# Designing a minibinder for a DUF1795 protein

The target is a DUF1795 domain-containing protein from Coriobacteriaceae, possibly one domain of a longer chain.

Target sequence: MDTTMIVSVDDVRLAVPADFRPMNSDEISGHYGSFKLNEAFIQDADRAYLAIQFGEQALGQDGVTQRIDECERVYRRMSPGFVMGEKRLYTGGDAETAALSFKSNALDRDLLNMLAISSMAGKELFLLLTCNIEDAQRYIPIFTAMVESLRLESTDC

Starting binder, 66 residues: MKTKKEKIKEFLEKIKENVEEFKEIFLDSEELSYSPVYAFFRDNPELREKFVKRILKLYKKLKEEE

Predicted complex (target, then binder):
Amino acid sequence: MDTTMIVSVDDVRLAVPADFRPMNSDEISGHYGSFKLNEAFIQDADRAYLAIQFGEQALGQDGVTQRIDECERVYRRMSPGFVMGEKRLYTGGDAETAALSFKSNALDRDLLNMLAISSMAGKELFLLLTCNIEDAQRYIPIFTAMVESLRLESTDC
Amino acid sequence: MKTKKEKIKEFLEKIKENVEEFKEIFLDSEELSYSPVYAFFRDNPELREKFVKRILKLYKKLKEEE
Repeated sequence: MDTTMIVSVDDVRLAVPADFRPMNSDEISGHYGSFKLNEAFIQDADRAYLAIQFGEQALGQDGVTQRIDECERVYRRMSPGFVMGEKRLYTGGDAETAALSFKSNALDRDLLNMLAISSMAGKELFLLLTCNIEDAQRYIPIFTAMVESLRLESTDC
Repeated sequence: MKTKKEKIKEFLEKIKENVEEFKEIFLDSEELSYSPVYAFFRDNPELREKFVKRILKLYKKLKEEE
């Protein structure tokens, strides 16, 4: 479970565990509905989900913390079973990234949600990993490593 | 430990308190950051449709009272 693969979205690269597979269009439609995604992956055994959305909005690096705080306020207000986890700022490399985690309810299980918002080449990147709360010890380090692996392939522009 | 009924009741209360924002998320938003709110229905698409109808009804009533 420690092997990774490189995932590319435009010029953005990140390392994703190799046991995540691309979701098909029926799975994406059923799980995410109308969200406009660049990539979506599932780890079948754990029912863990990874989604990536990039380039839909401009975002400067100085805005990532404000964006994460805006999301926290929405989740606290609207997500049933909301329990705040950690917020973290990742610095260094090609991007500044803000992240948060929180517990919420699904009807049949409780979830850990881990969201990162990064500014990559002046554009907003969302990275969202969702897993069962009982798997938090496995997936928190996986999420951290994914965020730390974010980079731009080309810097000549 | 919350039962399914308690989870549904809590979510309905949040919807009633925030109808305009729920309408925006469930009907109008394409931003991935809203996905965790949506995850309540992950395994229950029939319940999702019931909640969407309820959100629309509450929203229409709210706008008629303005």

The target's site includes a sheet bearing Phe126 and Leu128, a helix bearing Tyr75 and Met78, and loops around Phe35 and Leu107. All structures and binding effects here are computed predictions, not measurements. Each round mutates the baseline, the best binder so far.

## Helix 3 and its surroundings

Round 1. What happens with lysine 14 to threonine, proline 36 to tyrosine and valine 37 to serine?

Prediction: The binder is far less likely to bind, by the model. Pro36 sits against target Tyr75, Phe102 and Leu128, whereas Tyr36 meets Met78 and Ser79 in a shifted pose, perhaps because its ring cannot fit. Thr14 loses a hydrogen bond to target Arg77, and Ser37 leaves target Met78.

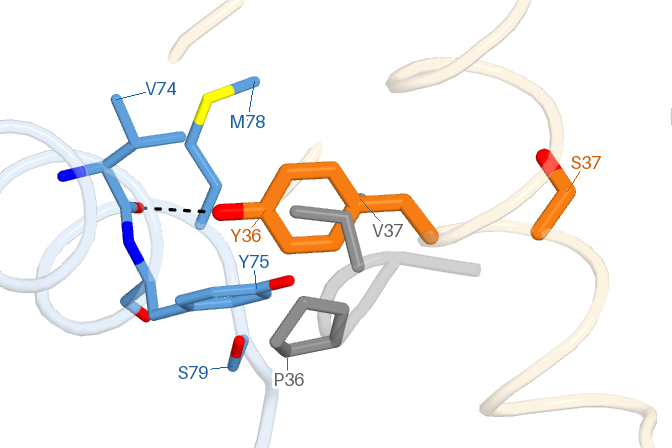
Proline 36 to tyrosine and valine 37 to serine near target Tyr75 and Met78, with the old binder overlaid on the new pose (old side chains gray, new orange, target blue). Only one of the repeated predictions is pictured each time, with dashes for its possible hydrogen bonds; some don't hold up in repeat predictions, and the text doesn't count them.

Round 2. How about asparagine 18 to alanine, phenylalanine 22 to methionine and serine 33 to aspartate?

Prediction: The set is computed to be strongly unfavorable, with no reliable placement. The originals touch target Arg77, Met78 and Phe126, respectively. A charge beside that last ring may be costly.

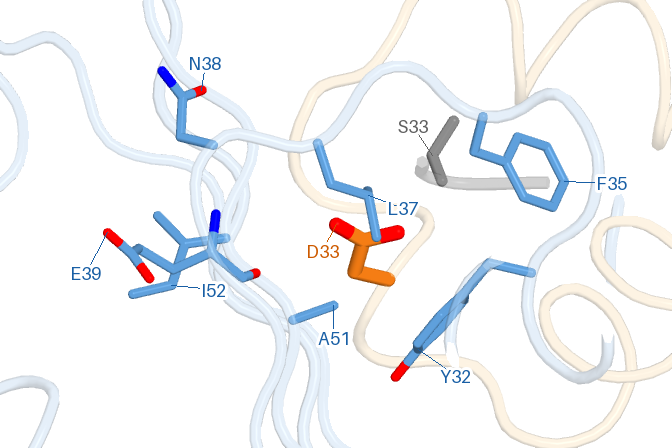
Serine 33 to aspartate, overlaid on the baseline pose, with target Tyr32, Phe35 and Leu37.

Round 3. What follows from isoleucine 8 to tryptophan, phenylalanine 22 to methionine and glutamate 31 to tyrosine?

Prediction: By the model, binding becomes much less likely. Trp8 and Met22 keep their partners, target Leu107 and Met78. Loop residue 31 loses its salt bridge to target Arg67 and hydrogen bond to Gln57, making it the likeliest cause.

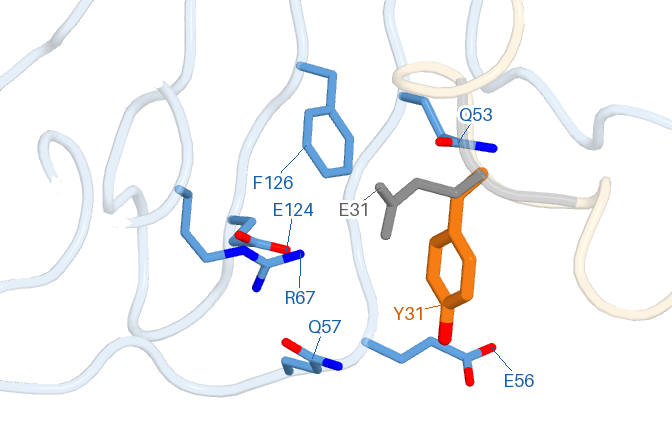
Glutamate 31 to tyrosine near target Gln57, Arg67 and Phe126.

Round 4. Does arginine 42 to isoleucine, in the loop after helix 3, matter?

Prediction: The mutation is computed to be about neutral, and the baseline stays. Isoleucine gives up a hydrogen bond to target His31 but adds packing against Arg109 and Leu111, apparently an even trade.

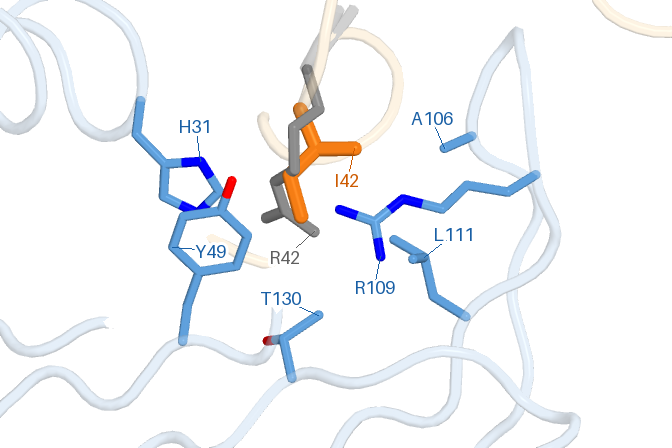
Arginine 42 to isoleucine among target His31, Tyr49 and Leu111.

Round 5. And asparagine 44 to glycine, in the same loop?

Prediction: This is computed to be highly unfavorable. The hydrogen bond to target Asp108 disappears, and contacts elsewhere rearrange. Glycine's flexibility may also loosen the loop.

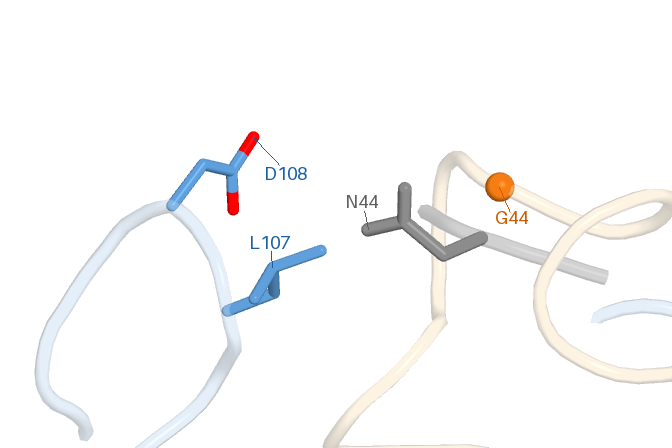
Asparagine 44 to glycine beside target Leu107 and Asp108.

Round 6. What of glutamate 31 to asparagine, serine 33 to alanine and phenylalanine 40 to leucine?

Prediction: The variant is less likely to bind, by the model. Ala33 keeps its backbone hydrogen bond to target Tyr75 and adds Leu115. However, neutral Asn31 loses the salt bridge to target Arg67, and the smaller Leu40 misses target Pro80.

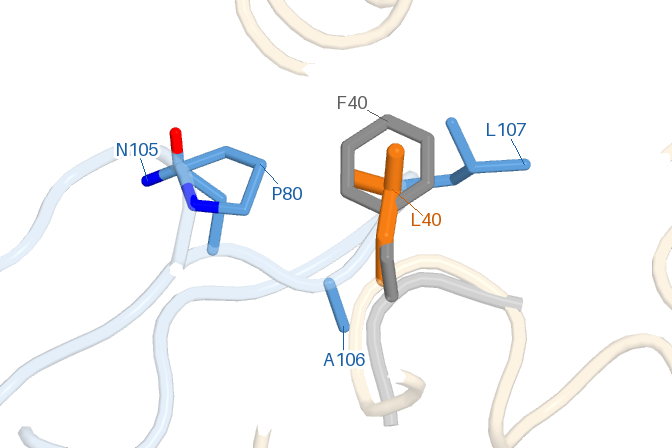
Phenylalanine 40 to leucine beside target Pro80 and Leu107.

Round 7. How do asparagine 18 to glutamate, glutamate 30 to alanine and arginine 42 to glutamine fare?

Prediction: Together they are computed to be very unfavorable, leaving the pose uncertain. These loop positions originally contact target Arg77, Gln53 and His31, respectively, but those contacts reveal no clear cause.

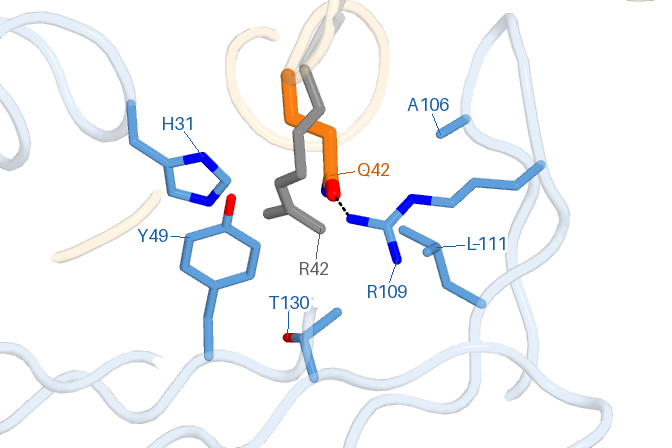
Arginine 42 to glutamine near target His31 and Tyr49.

## Helix 1 and helix 3

Round 8. What comes of lysine 7 to phenylalanine, tyrosine 38 to asparagine and arginine 42 to histidine?

Prediction: The model makes binding far less likely. Phe7 cannot reproduce lysine's salt bridge to target Asp110 or its hydrogen bonds to the nearby backbone. Asn38 only grazes target Phe35, and His42 keeps target His31 but loses Tyr49.

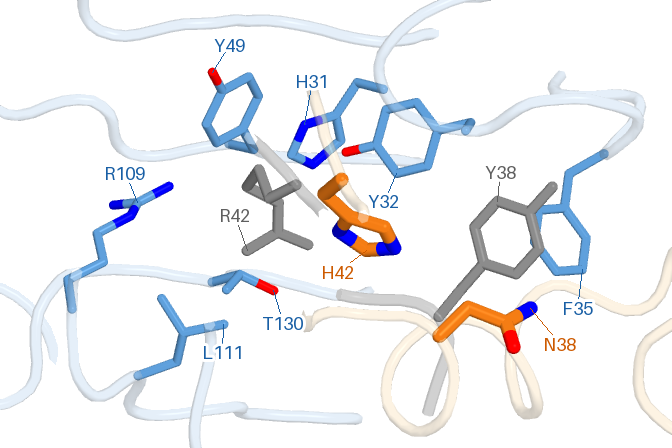
Arginine 42 to histidine and tyrosine 38 to asparagine near target His31, Phe35 and Tyr49.

Round 9. What about lysine 4 to glutamate, lysine 7 to arginine and tyrosine 38 to glutamine?

Prediction: The combination is computed to be favorable, and all three mutations enter the baseline. Arg7 keeps the salt bridge to target Asp110 and hydrogen-bonds to the backbone of Ala106 and Arg109, which may suit its branched, charged tip. Glu4 still touches target Leu107 but loses a salt bridge to Asp108, while Gln38 stays against target Phe35. No one mutation can be credited.

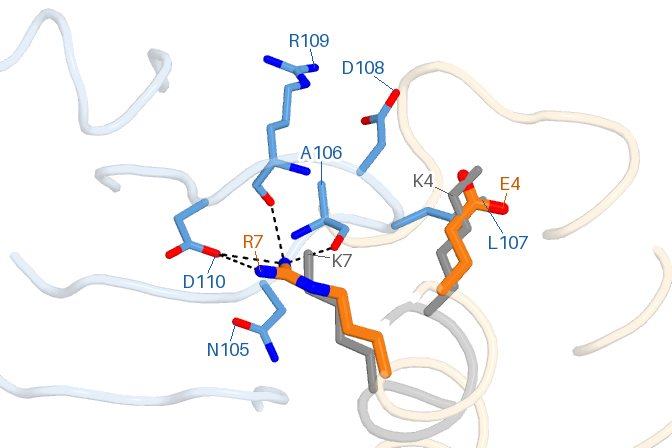
Lysine 7 to arginine and lysine 4 to glutamate beside target Leu107, Asp108 and Asp110.

Round 10. What happens with glutamate 4 to tyrosine, serine 33 to phenylalanine and valine 37 to tyrosine?

Prediction: Binding is much less likely, by the model. Tyr4 keeps target Leu107, Phe33 adds target Cys71, and Tyr37 trades target Tyr75 for Ser79. Binder Glu31 loses target Phe126, so the new rings may crowd the site.

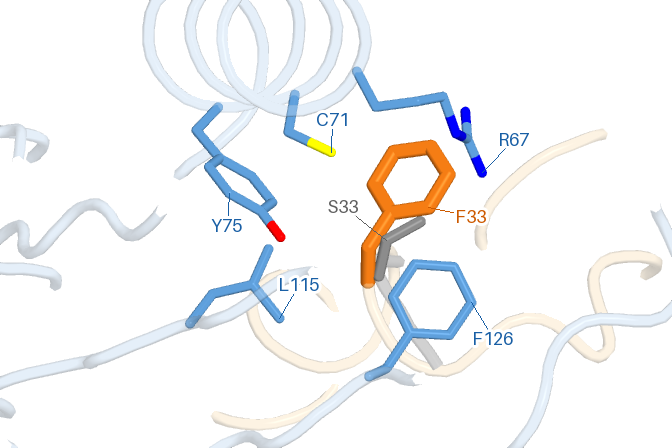
Serine 33 to phenylalanine among target Cys71, Tyr75 and Phe126.

Round 11. And phenylalanine 11 to leucine, lysine 14 to serine and leucine 32 to isoleucine?

Prediction: These are computed to be strongly unfavorable. Leu32 nestles against target Ala51, Phe126 and Leu128, but Ile32 leaves that pocket as the pose shifts, suggesting that shape matters as well as hydrophobicity. Leu11 keeps target Pro80, while Ser14 hydrogen-bonds to target Met78's backbone instead of Arg77's.

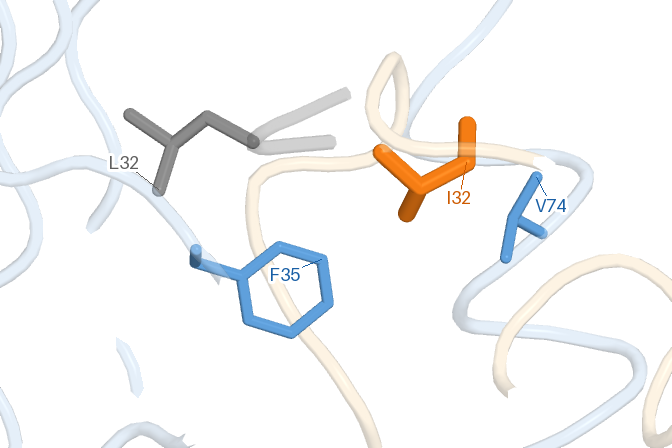
Leucine 32 to isoleucine near target Phe35 and Val74, with the old binder overlaid on the new pose.

## The loops and neighboring helices

Round 12. How do arginine 7 to leucine, glutamate 30 to histidine and alanine 39 to isoleucine fare?

Prediction: The variant is far less likely to bind, by the model, and has no dependable pose. Leucine cannot pair with target Asp110, and residue 30 gives up the charge that pairs with target Lys36. Ala39 only brushes the target.

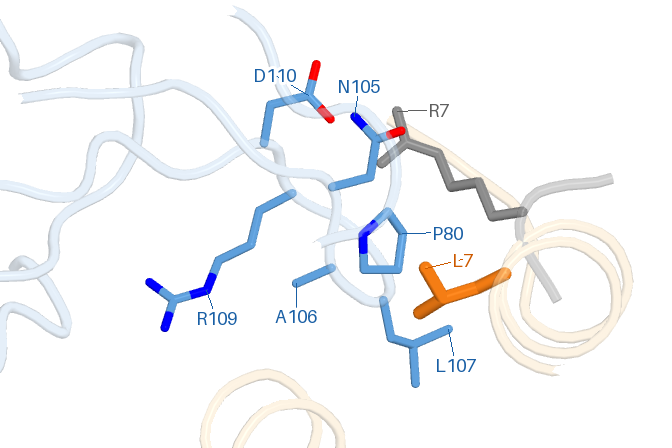
Arginine 7 to leucine near target Asn105 and Asp110.

Round 13. What does arginine 42 to isoleucine do on the present baseline?

Prediction: Here it is computed to be unfavorable. Ile42 packs against target Tyr49, Leu111 and Thr130, but binder Glu30 loses a backbone hydrogen bond to target Lys36. The contrast with round 4 suggests that the effect depends on the surrounding sequence.

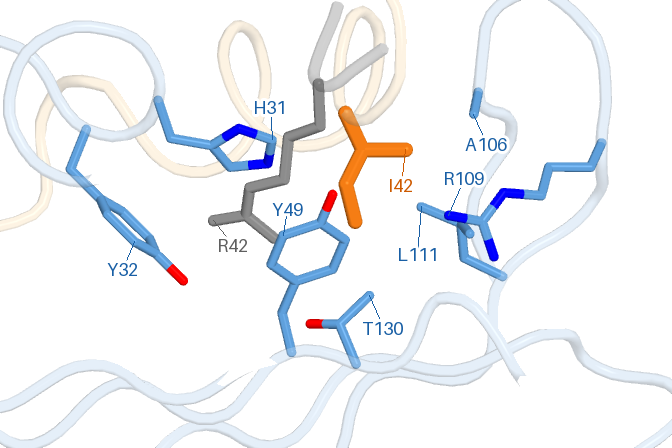
Arginine 42 to isoleucine among target Tyr49, Leu111 and Thr130.

Round 14. What of arginine 7 to lysine, phenylalanine 22 to tyrosine and proline 36 to histidine?

Prediction: Binding becomes much less likely, by the model, which cannot place the binder reliably. Lys7 served in the starting design, and Tyr22 merely adds a hydroxyl to a ring touching target Met78. Suspicion falls on His36, larger and more polar than the proline against target Phe102.

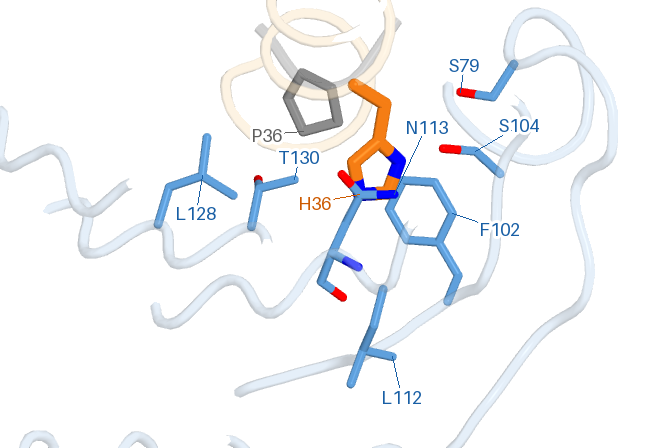
Proline 36 to histidine, overlaid on the baseline pose, with target Phe102, Asn113 and Leu128.

Round 15. How about arginine 7 to leucine, leucine 32 to tyrosine and phenylalanine 40 to leucine?

Prediction: The trio is computed to be highly unfavorable, and its position is uncertain. Leu7 lacks the charge for target Asp110, Tyr32 may overfill the pocket by target Phe126, and Leu40 may fall short of target Pro80.

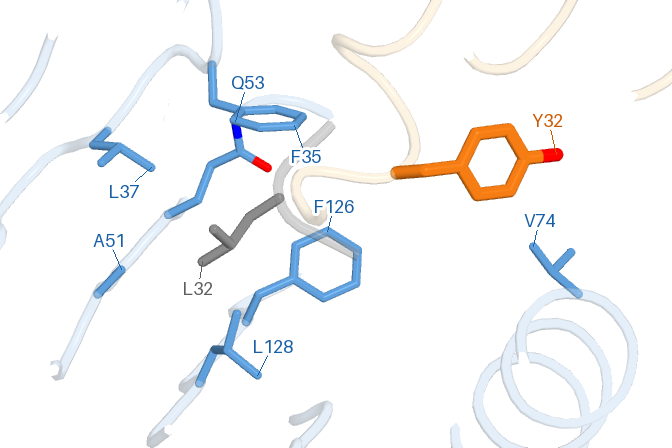
Leucine 32 to tyrosine, overlaid on the baseline pose, with target Ala51, Phe126 and Leu128.

Round 16. What follows from glutamate 4 to aspartate, in helix 1?

Prediction: The binder is far less likely to bind, by the model, and finds no convincing pose. Aspartate is shorter and less suited to helices, but Glu4's contact with target Leu107 hardly explains so large an effect.

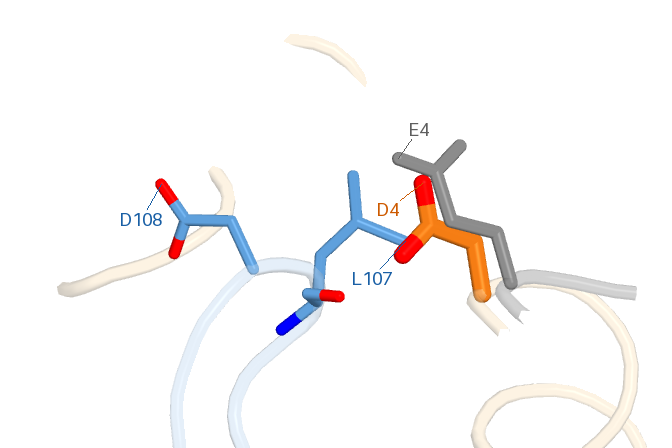
Glutamate 4 to aspartate beside target Leu107 and Asp108.

Round 17. And asparagine 18 to phenylalanine, glutamate 21 to tyrosine and phenylalanine 40 to tyrosine?

Prediction: They are computed to be very unfavorable, with no trustworthy placement. Asn18 only skims target Arg77, but Glu21 forms a salt bridge with it that tyrosine cannot. A hydroxyl on residue 40 may also fit poorly between target Pro80 and Leu107.

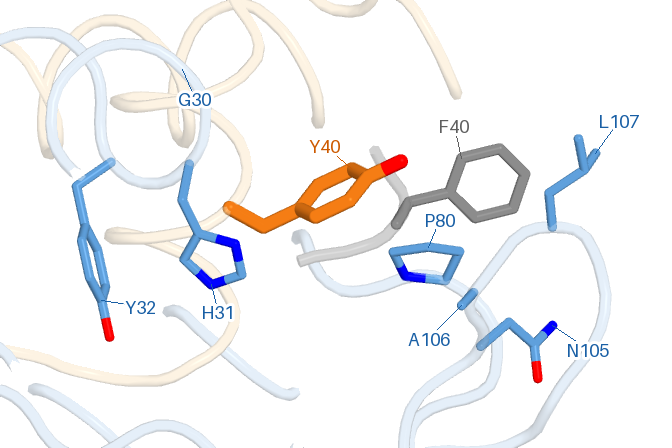
Phenylalanine 40 to tyrosine, overlaid on the baseline pose, with target Pro80, Asn105 and Leu107.

Round 18. What does serine 35 to methionine, in helix 3, do?

Prediction: The binder is more likely to bind, by the model, and the mutation joins the baseline. Serine touches only target Phe35, whereas methionine also reaches His31, Tyr32 and Leu128. Its flexible, nonpolar chain probably fills space among these residues, outweighing binder Glu30's lost bonds to target Lys36.

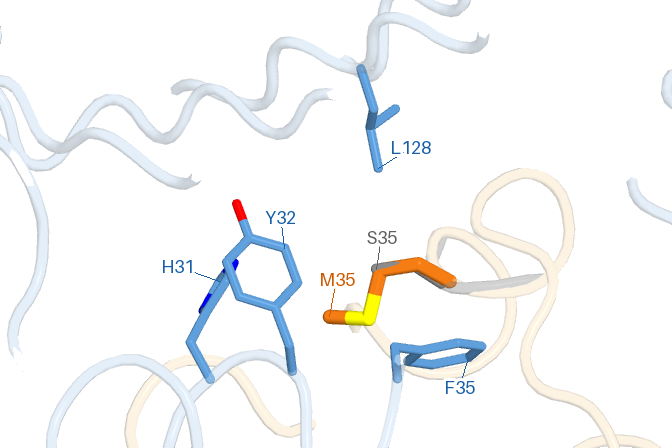
Serine 35 to methionine among target His31, Tyr32, Phe35 and Leu128.

## What the target wants

The best design carries Glu4, Arg7, Met35 and Gln38. By the model, it is far more likely to bind than the starting design, and its interface is confidently predicted.

Final sequence: MKTEKERIKEFLEKIKENVEEFKEIFLDSEELSYMPVQAFFRDNPELREKFVKRILKLYKKLKEEE

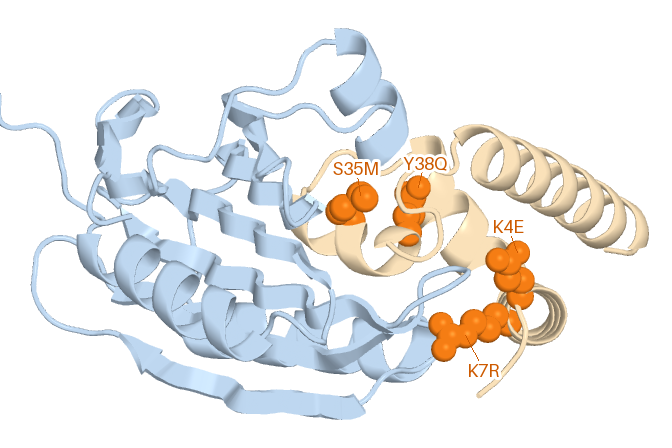
The final complex, with the target pale blue, the binder pale orange and side chains that differ from the start as orange spheres.

The predictions favor a closely fitted nonpolar center: binder Leu32 and Pro36 against the target's sheet, Met35 among its aromatic residues, small side chains at 33 and 37, and Phe40 between target Pro80 and Leu107. Around this, they favor a positive residue at 7 facing target Asp110, glutamates at 21 and 31 facing target Arg77 and Arg67, and Asn44 in the loop after helix 3.

The clearest things to avoid, each tested alone, are Gly44, Asp4 and, in the later baseline, Ile42. The predictions also discourage rings at 32, 33, 36 and 37, and uncharged residues at 7 and 31, though that evidence comes only from combined mutations.